# Nanobody mutations at the interface with a bacterial PC4 domain protein

The target is a bacterial transcriptional coactivator p15 (PC4) C-terminal domain-containing protein.

Target sequence: MRFEFERSATEKLVIEDTEYKGRELVTLRIYFLADNEEWLPTKKGVTFKREQLEEVLAALTKIKNGG

Starting nanobody, numbered sequentially along the chain: EVQLVESGGGLVQPGGSLRLSCAASGVTGFPIETGWFRQAPGKGREFVATHRGETSGGRTNYADSVKGRFTISRDNAGNSVYLQMNSLRAEDTAVYYCLFIELSERNYDDLEYYWGQGTQVTVSS

The two are predicted to dock like this:
Amino acid sequence: MRFEFERSATEKLVIEDTEYKGRELVTLRIYFLADNEEWLPTKKGVTFKREQLEEVLAALTKIKNGG
Amino acid sequence: EVQLVESGGGLVQPGGSLRLSCAASGVTGFPIETGWFRQAPGKGREFVATHRGETSGGRTNYADSVKGRFTISRDNAGNSVYLQMNSLRAEDTAVYYCLFIELSERNYDDLEYYWGQGTQVTVSS
């Protein structure tokens, strides 16, 4: 699954899951528009294991609610 | 470290076909995108095709100049990427480079671009 949030004409935030040889990750990463034709990932981002997803969601929920 | 070896280039007449292969070795992280770029003499390197994801659900993107003629694919069992090039034209003449973009397994935040050494495609009558 992949969700995209525009930041500018040339940058977007991408939230997605990835899987490779049984290893599952969730990434939050900035992509840039290359050659006006293709979005490529930048080194600006964070990645966590899918099993940490519940902890991340809990923390974000607390932040949204003010504590 | 990832090592990329392209093959399948050559000389072909206009309207002909070629299939490029890129074999990756030393993959220890998470290859999040693969693709092909090309560079014609005296020009910068330009986007051709990318493949993202795995299995039948993979996402592909193509430069407008190659849409409908080129097809990128990936070997699900191995670390090989292919570019099927049909209906070749003189303007497709270039050195074609394979690209792998990998996240390091160790810290997951290190993102590295790996490029092959290139394979020459020449379309000429």
């Amino acid at each position: 699954m992949r969700f995209e949030f525009e930041r500018s004409a040339t940058e977007k935030l991408v939230i997605e899951d990835t899987e490779y040889k049984g290893r599952e990750l969730v990434t939050l990463r900035i992509y840039f528009l290359a050659d006006n034709e293709e979005w490529l990932p930048t080194k600006k981002g964070v990645t966590f294991k899918r099993e940490q997803l519940e902890e991340v969601l809990a923390a974000l929920t607390k932040i949204k609610n003010g504590g | 470290e990832v090592q990329l070896v392209e093959s399948g280039g050559g000389l072909v007449q206009p309207g002909g076909s070629l299939r490029l292969s890129c074999a990756a070795s030393g993959v220890t992280g998470f290859p999040i995108e693969t693709g092909w770029f090309r560079q014609a003499p005296g020009k910068g390197r330009e986007f051709v095709a990318t493949h993202r994801g795995e299995t039948s659900g993979g996402r592909t993107n193509y430069a407008d100049s190659v849409k409908g003629r080129f097809t990128i694919s990936r070997d699900n069992a191995g670390n090989s990427v292919y570019l099927q090039m049909n209906s070749l034209r003189a303007e497709d003449t270039a050195v074609y480079y394979c690209l792998f973009i990998e996240l390091s397994e160790r810290n997951y935040d290190d993102l590295e671009y790996y490029w092959g050494q290139g394979t020459q495609v020449t379309v000429s009558s």

All structures and binding changes here are computational predictions, not measurements.

## CDR3 and CDR1 against the target's strands

The first mutant, D109Y+L111E, alters the binder's CDR3. In the starting design, the initial reference, D109 contacts target V46 and hydrogen-bonds to the backbone of target T47, while L111 rests against target R29 and P41. The pair is predicted to be strongly affinity-reducing and is dropped. The mutant cannot be placed reliably on the target, so its contacts are unknown. A bulky ring at 109 or a charge beside the target's proline could each be responsible.

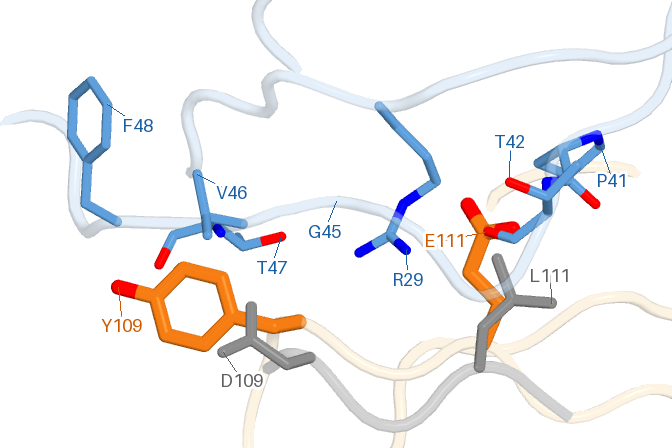
D109Y+L111E laid onto the earlier pose near target R29, P41, V46 and T47, with old side chains gray, new ones orange and target residues blue. Only one of the repeated predictions is pictured each time, with dashes for its possible hydrogen bonds; the text goes by what most predictions agree on, which may be fewer bonds.

E33V+L111V changes the same leucine along with E33 in CDR1, which lies near the like-charged target E38. This variant is predicted to bind the target better and becomes the reference. Binder V33 grazes target L40 and P41, and V111 keeps the leucine's partners while adding target T42. Relief of charge repulsion is a plausible reason, as is a closer fit at 111, but the two mutations are not separated.

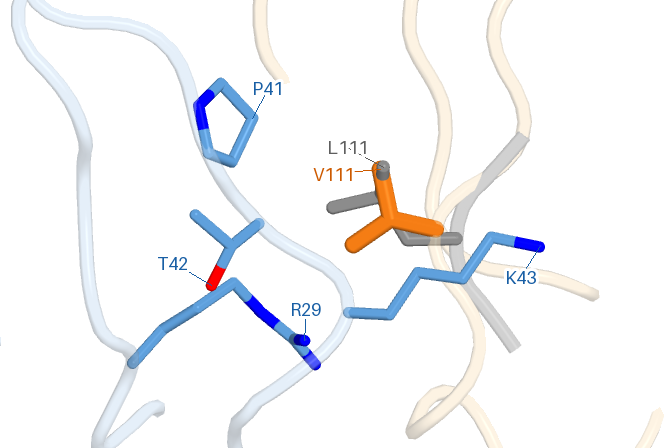
L111V with target R29, P41, T42 and K43.

D109S shortens a binder residue that now hydrogen-bonds through its backbone to target R29 and also bonds to the backbone of target T47. Given this mutation, the model expects essentially unaltered binding, and the reference stands. Serine makes both bonds, which suggests that a small polar side chain can substitute in this background.

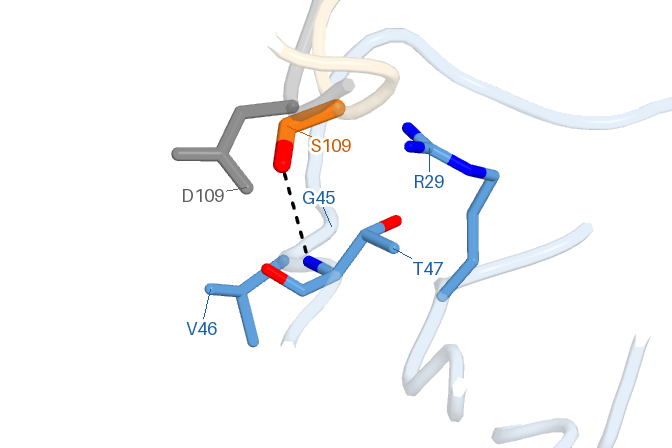
D109S with target R29, G45, V46 and T47.

T28H+L103A replaces two marginal binder residues: T28 brushes target R23, and L103 lightly touches target L25, T27, R29 and T47. The predicted effect is affinity-reducing, and neither mutation is kept. H28 only grazes target Y20, and A103 has no lasting contact. Binder G29 also loses its backbone bond to target R23, and F30 leaves target T18 and E19. Either a disturbed CDR1 or the loss of the leucine's nonpolar bulk could account for the result.

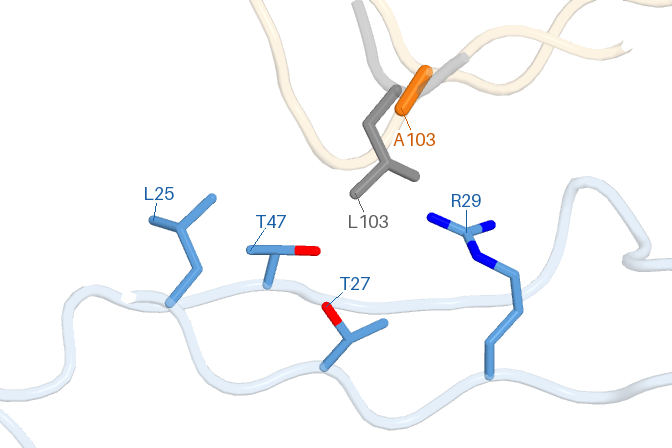
L103A with target L25, T27, R29 and T47.

## CDR2 near target E19 and E38

T55L replaces a CDR2 threonine that lies against target T18 and E19. The variant is expected to bind about as well and is not adopted. Leucine retains only the contact with target E19, and this polar patch probably offers little reward for added hydrophobicity.

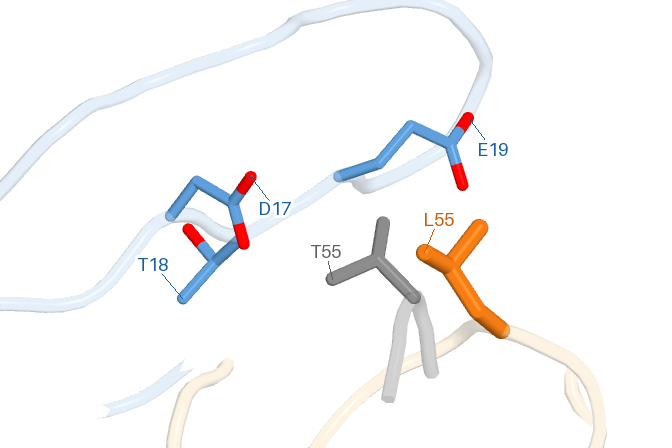
T55L with target D17, T18 and E19.

T50G+R52H changes two CDR2 residues that engage target E38, T50 by a hydrogen bond and R52 by a salt bridge. R52 also bonds to the backbone of target W39 and sits near the like-charged target R2. For this pair the model expects improved binding, making it the new reference. Binder H52 lies against target E38, hydrogen-bonds to it and keeps the W39 bond, while G50 hardly reaches the target. Binder L99 gains contact with target L40. Histidine likely preserves the polar bonds without repelling target R2, and glycine may give it room, although neither is tested alone.

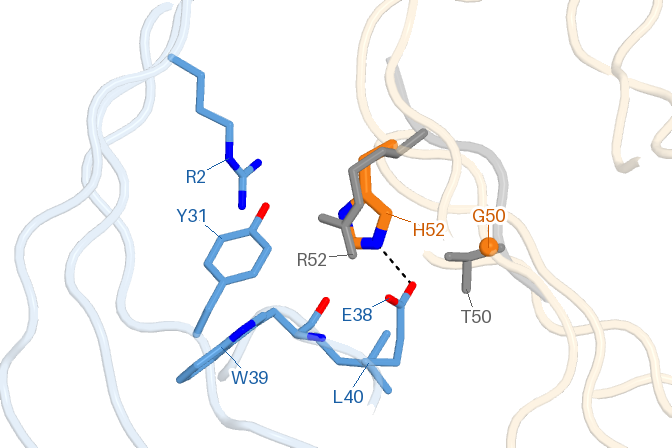
T50G+R52H with target R2, Y31, E38, W39 and L40.

## Aromatic contacts and neighboring loop positions

F30L+Y108L removes two binder rings. F30 in CDR1 spans target T18, E19, Y20, R23 and L25. Y108 in CDR3 hydrogen-bonds to target R23, contacts target L25 and T47, and bonds to T47 through its backbone. The combination is predicted to be affinity-neutral and is not carried forward. L30 touches only target Y20, while L108 loses the R23 bond, keeps the other contacts and also reaches Y20. Binder E105 gains a salt bridge to target K21, so gains may offset losses.

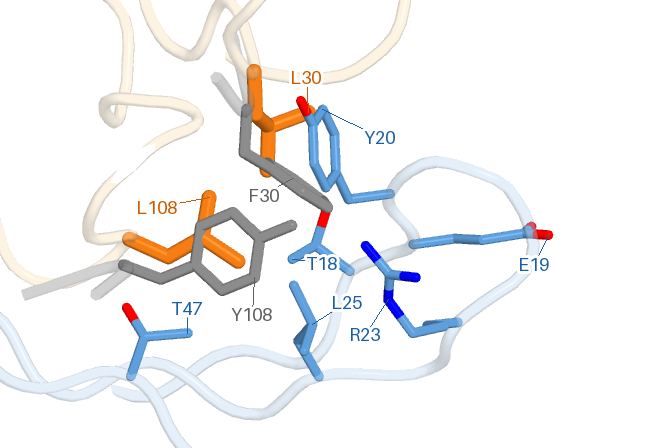
F30L+Y108L with target T18, E19, Y20, R23, L25 and T47.

D109S is next applied to the reference carrying G50 and H52, where the aspartate still bonds to target R29 and T47. This variant is predicted to bind worse and is discarded. Serine again keeps both bonds. Binder G29 loses its bond to target R23, but that also happened in the earlier D109S mutant, so the contacts do not explain the difference.

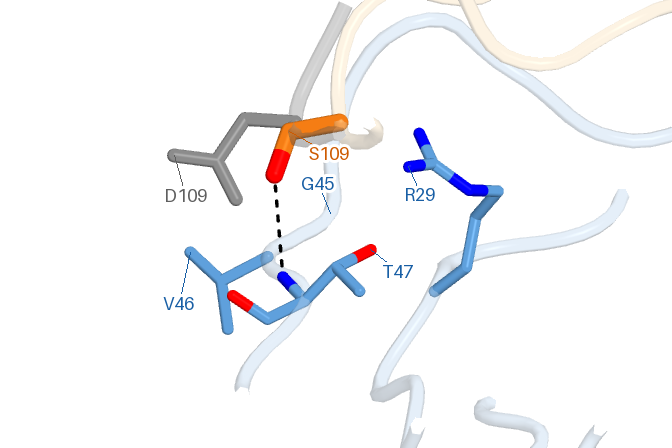
D109S with target R29, G45, V46 and T47.

Y108F+V111W removes the hydroxyl from the binder tyrosine that meets target R23, L25 and T47, and enlarges the valine resting against target R29. Given these mutations, the model expects greatly diminished binding, and both are rejected. No dependable complex emerges. Because the L108 mutant is tolerated without a hydroxyl, crowding by tryptophan at 111 is the likelier cause, though this is an inference.

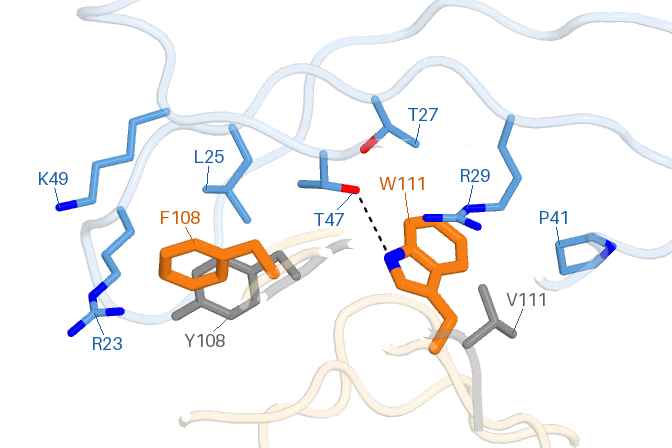
Y108F+V111W with target R23, L25, R29, P41 and T47.

G53N+I101L alters a CDR2 glycine that skims target T18 and a CDR3 isoleucine that contacts target P41. The prediction is strongly affinity-reducing, leaving the reference unchanged. N53 gains a hydrogen bond to the backbone of target E19, and L101 still meets P41. However, binder E54 moves near the like-charged target E16, and binder Y113 loses target L40. The loop may need glycine's flexibility, or position 101 may need isoleucine's shape.

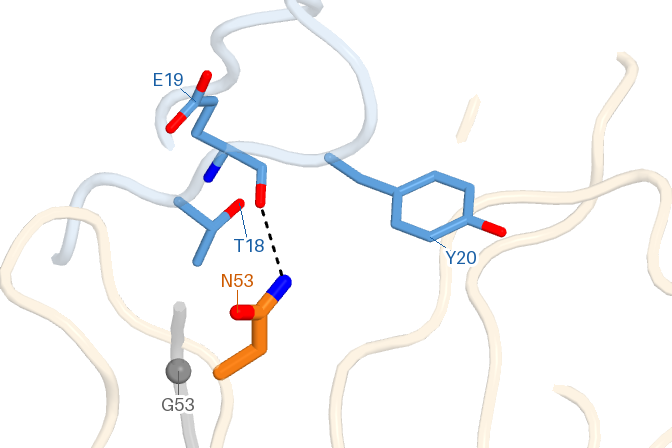
G53N with target T18, E19 and Y20.

S104P changes a CDR3 serine that has no persistent contact with the target. The variant is predicted to bind better and becomes the reference. Proline also stays clear of the target, but binder Y108 gains a backbone hydrogen bond to target R29, and binder D110 forms a salt bridge with target K43. Proline restricts the backbone, so it probably holds CDR3 in a shape that presents these residues well.

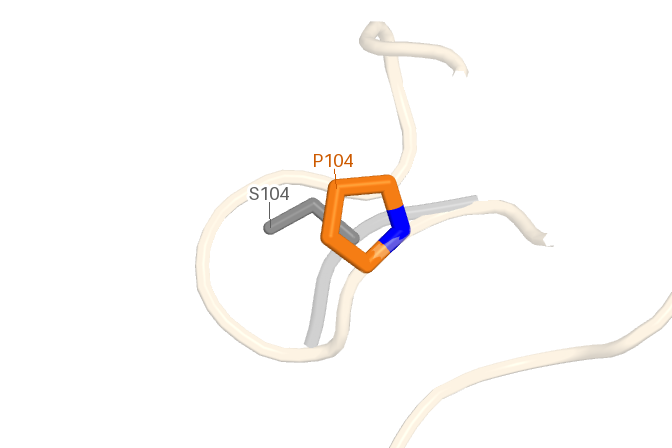
S104P, with no target residue close enough to be drawn.

## The sites around binder F30 and D109

F30L+D109S alters the binder phenylalanine spanning target T18, E19, Y20, R23 and L25, and the aspartate engaging target R29, V46 and T47. Here the model expects diminished binding, and the pair is dropped. S109 reproduces the aspartate's contacts, whereas L30 retains only target Y20. The shrunken CDR1 footprint is the most visible loss, but serine may contribute.

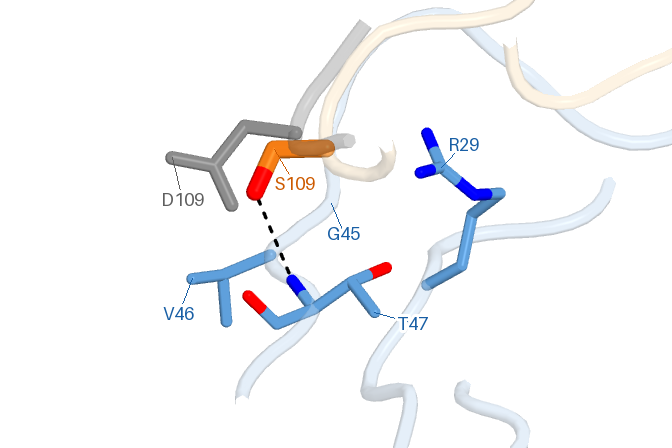
D109S with target R29, G45, V46 and T47.

Y108L+D109S combines the same aspartate mutation with replacement of Y108, which touches target L25 and T47 and bonds to target R23, R29 and T47. The predicted effect is affinity-neutral, so the reference is retained. L108 keeps its L25 and T47 contacts but loses the bonds to R23 and R29, and S109 behaves as before. A new salt bridge from binder E105 to target R23 may compensate. Both L108 mutants hold level, suggesting that nonpolar contact matters more here than the hydroxyl.

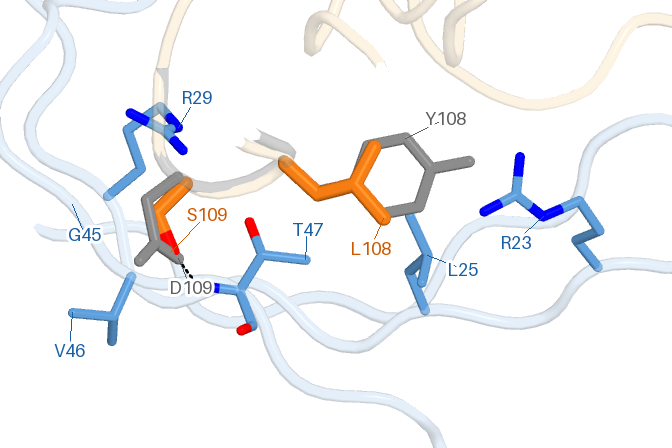
Y108L+D109S with target R23, L25, R29, V46 and T47.

F30L alone replaces the binder ring that covers target T18, E19, Y20, R23 and L25. This variant is expected to bind worse and is not kept. Leucine reaches only target T18 and Y20, probably because it lacks the ring's broad, flat face. The earlier neutral result for F30L+Y108L may therefore reflect compensation by L108.

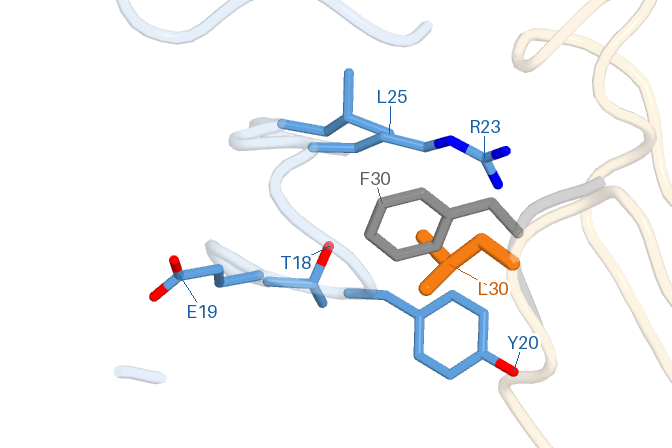
F30L with target T18, E19, Y20, R23 and L25.

F30M+P31I replaces that ring and the adjacent binder proline, which rests against target Y20. Given this pair, the model expects diminished binding, and the reference stands. M30 touches only target T18 and Y20, and I31 makes no stable contact. Binder G29 and N79 lose their hydrogen bonds to target R23 and Y20, respectively. Methionine appears no better than leucine at covering the patch, and removing proline may loosen CDR1.

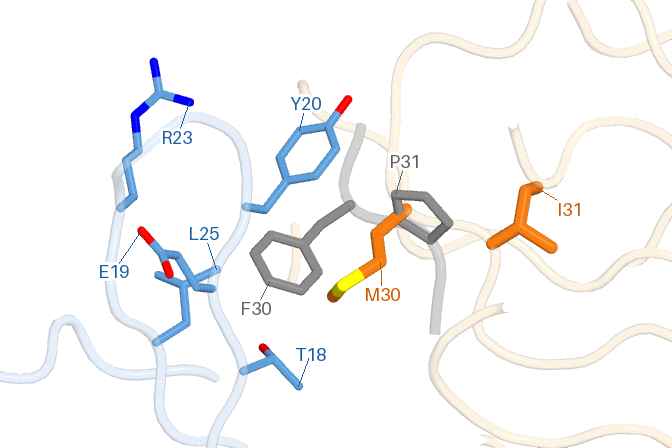
F30M+P31I with target T18, E19, Y20, R23 and L25.

D109Q lengthens and neutralizes the binder aspartate that engages target R29, V46 and T47. The mutation is predicted to be strongly affinity-reducing and is rejected. Glutamine makes the same contacts, so they do not explain the size of the loss. Serine is also uncharged yet costs less, which points to length as a likely problem and is consistent with the D109Y+L111E result.

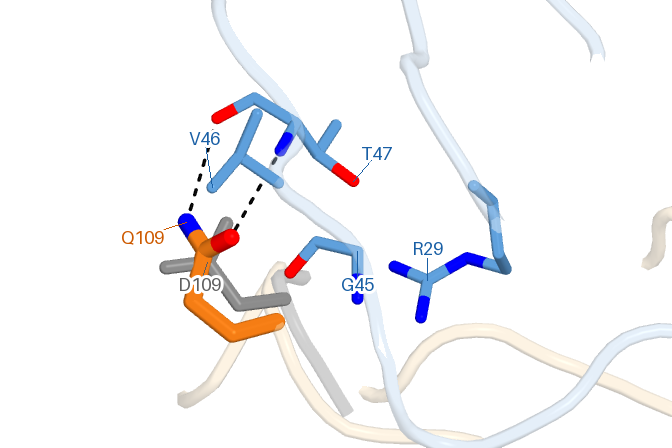
D109Q with target R29, G45, V46 and T47.

F30L+G50T removes the binder ring from the patch around target Y20 and restores threonine at 50, where glycine only skims target E38. The variant is predicted to bind worse and is discarded. L30 again touches only target Y20. T50 regains its hydrogen bond to target E38, but binder H52 loses close contact with E38 and its bond to target W39. Positions 50 and 52 may compete for space, although F30L alone could explain the outcome.

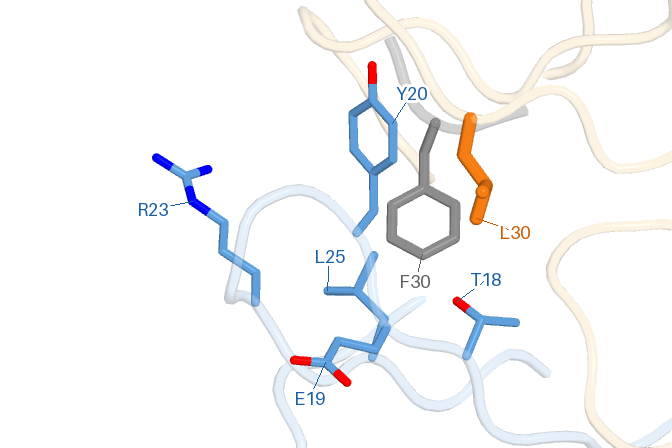
F30L with target T18, E19, Y20, R23 and L25.

## What the target wants from a binder

The best design carries E33V+T50G+R52H+S104P+L111V. It is predicted to bind far better than the starting nanobody, with moderate confidence in its interface.

Final nanobody: EVQLVESGGGLVQPGGSLRLSCAASGVTGFPIVTGWFRQAPGKGREFVAGHHGETSGGRTNYADSVKGRFTISRDNAGNSVYLQMNSLRAEDTAVYYCLFIELPERNYDDVEYYWGQGTQVTVSS

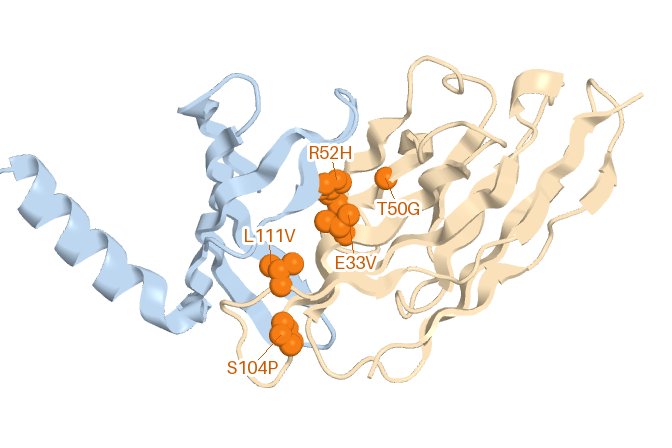
The whole final complex, with the target pale blue, the binder pale orange and side chains that differ from the start as orange spheres.

The predictions favor a broad aromatic residue at binder position 30, covering the patch around target Y20, R23 and L25. Around target L40 and P41 they favor aliphatic side chains, supplied by binder I32, V33, L99, I101 and V111. Target E38 suits hydrogen-bonding partners such as binder H52 and N61, with H52 favored in combination with G50.

In CDR3, the predictions favor proline at 104, apparently for loop shape, and a sizable hydrophobic residue at 108 against target L25 and T47. Position 109 needs a short polar side chain beside the backbone of target T47, with aspartate safer than serine. Binder D110 supplies a partner for target K43.

The predictions argue against leucine or methionine at 30 and longer side chains at 109. On evidence from paired mutations only, they also disfavor like charges near target E38 and R2, a bulky or acidic residue at 111, and changing G53 and I101 together.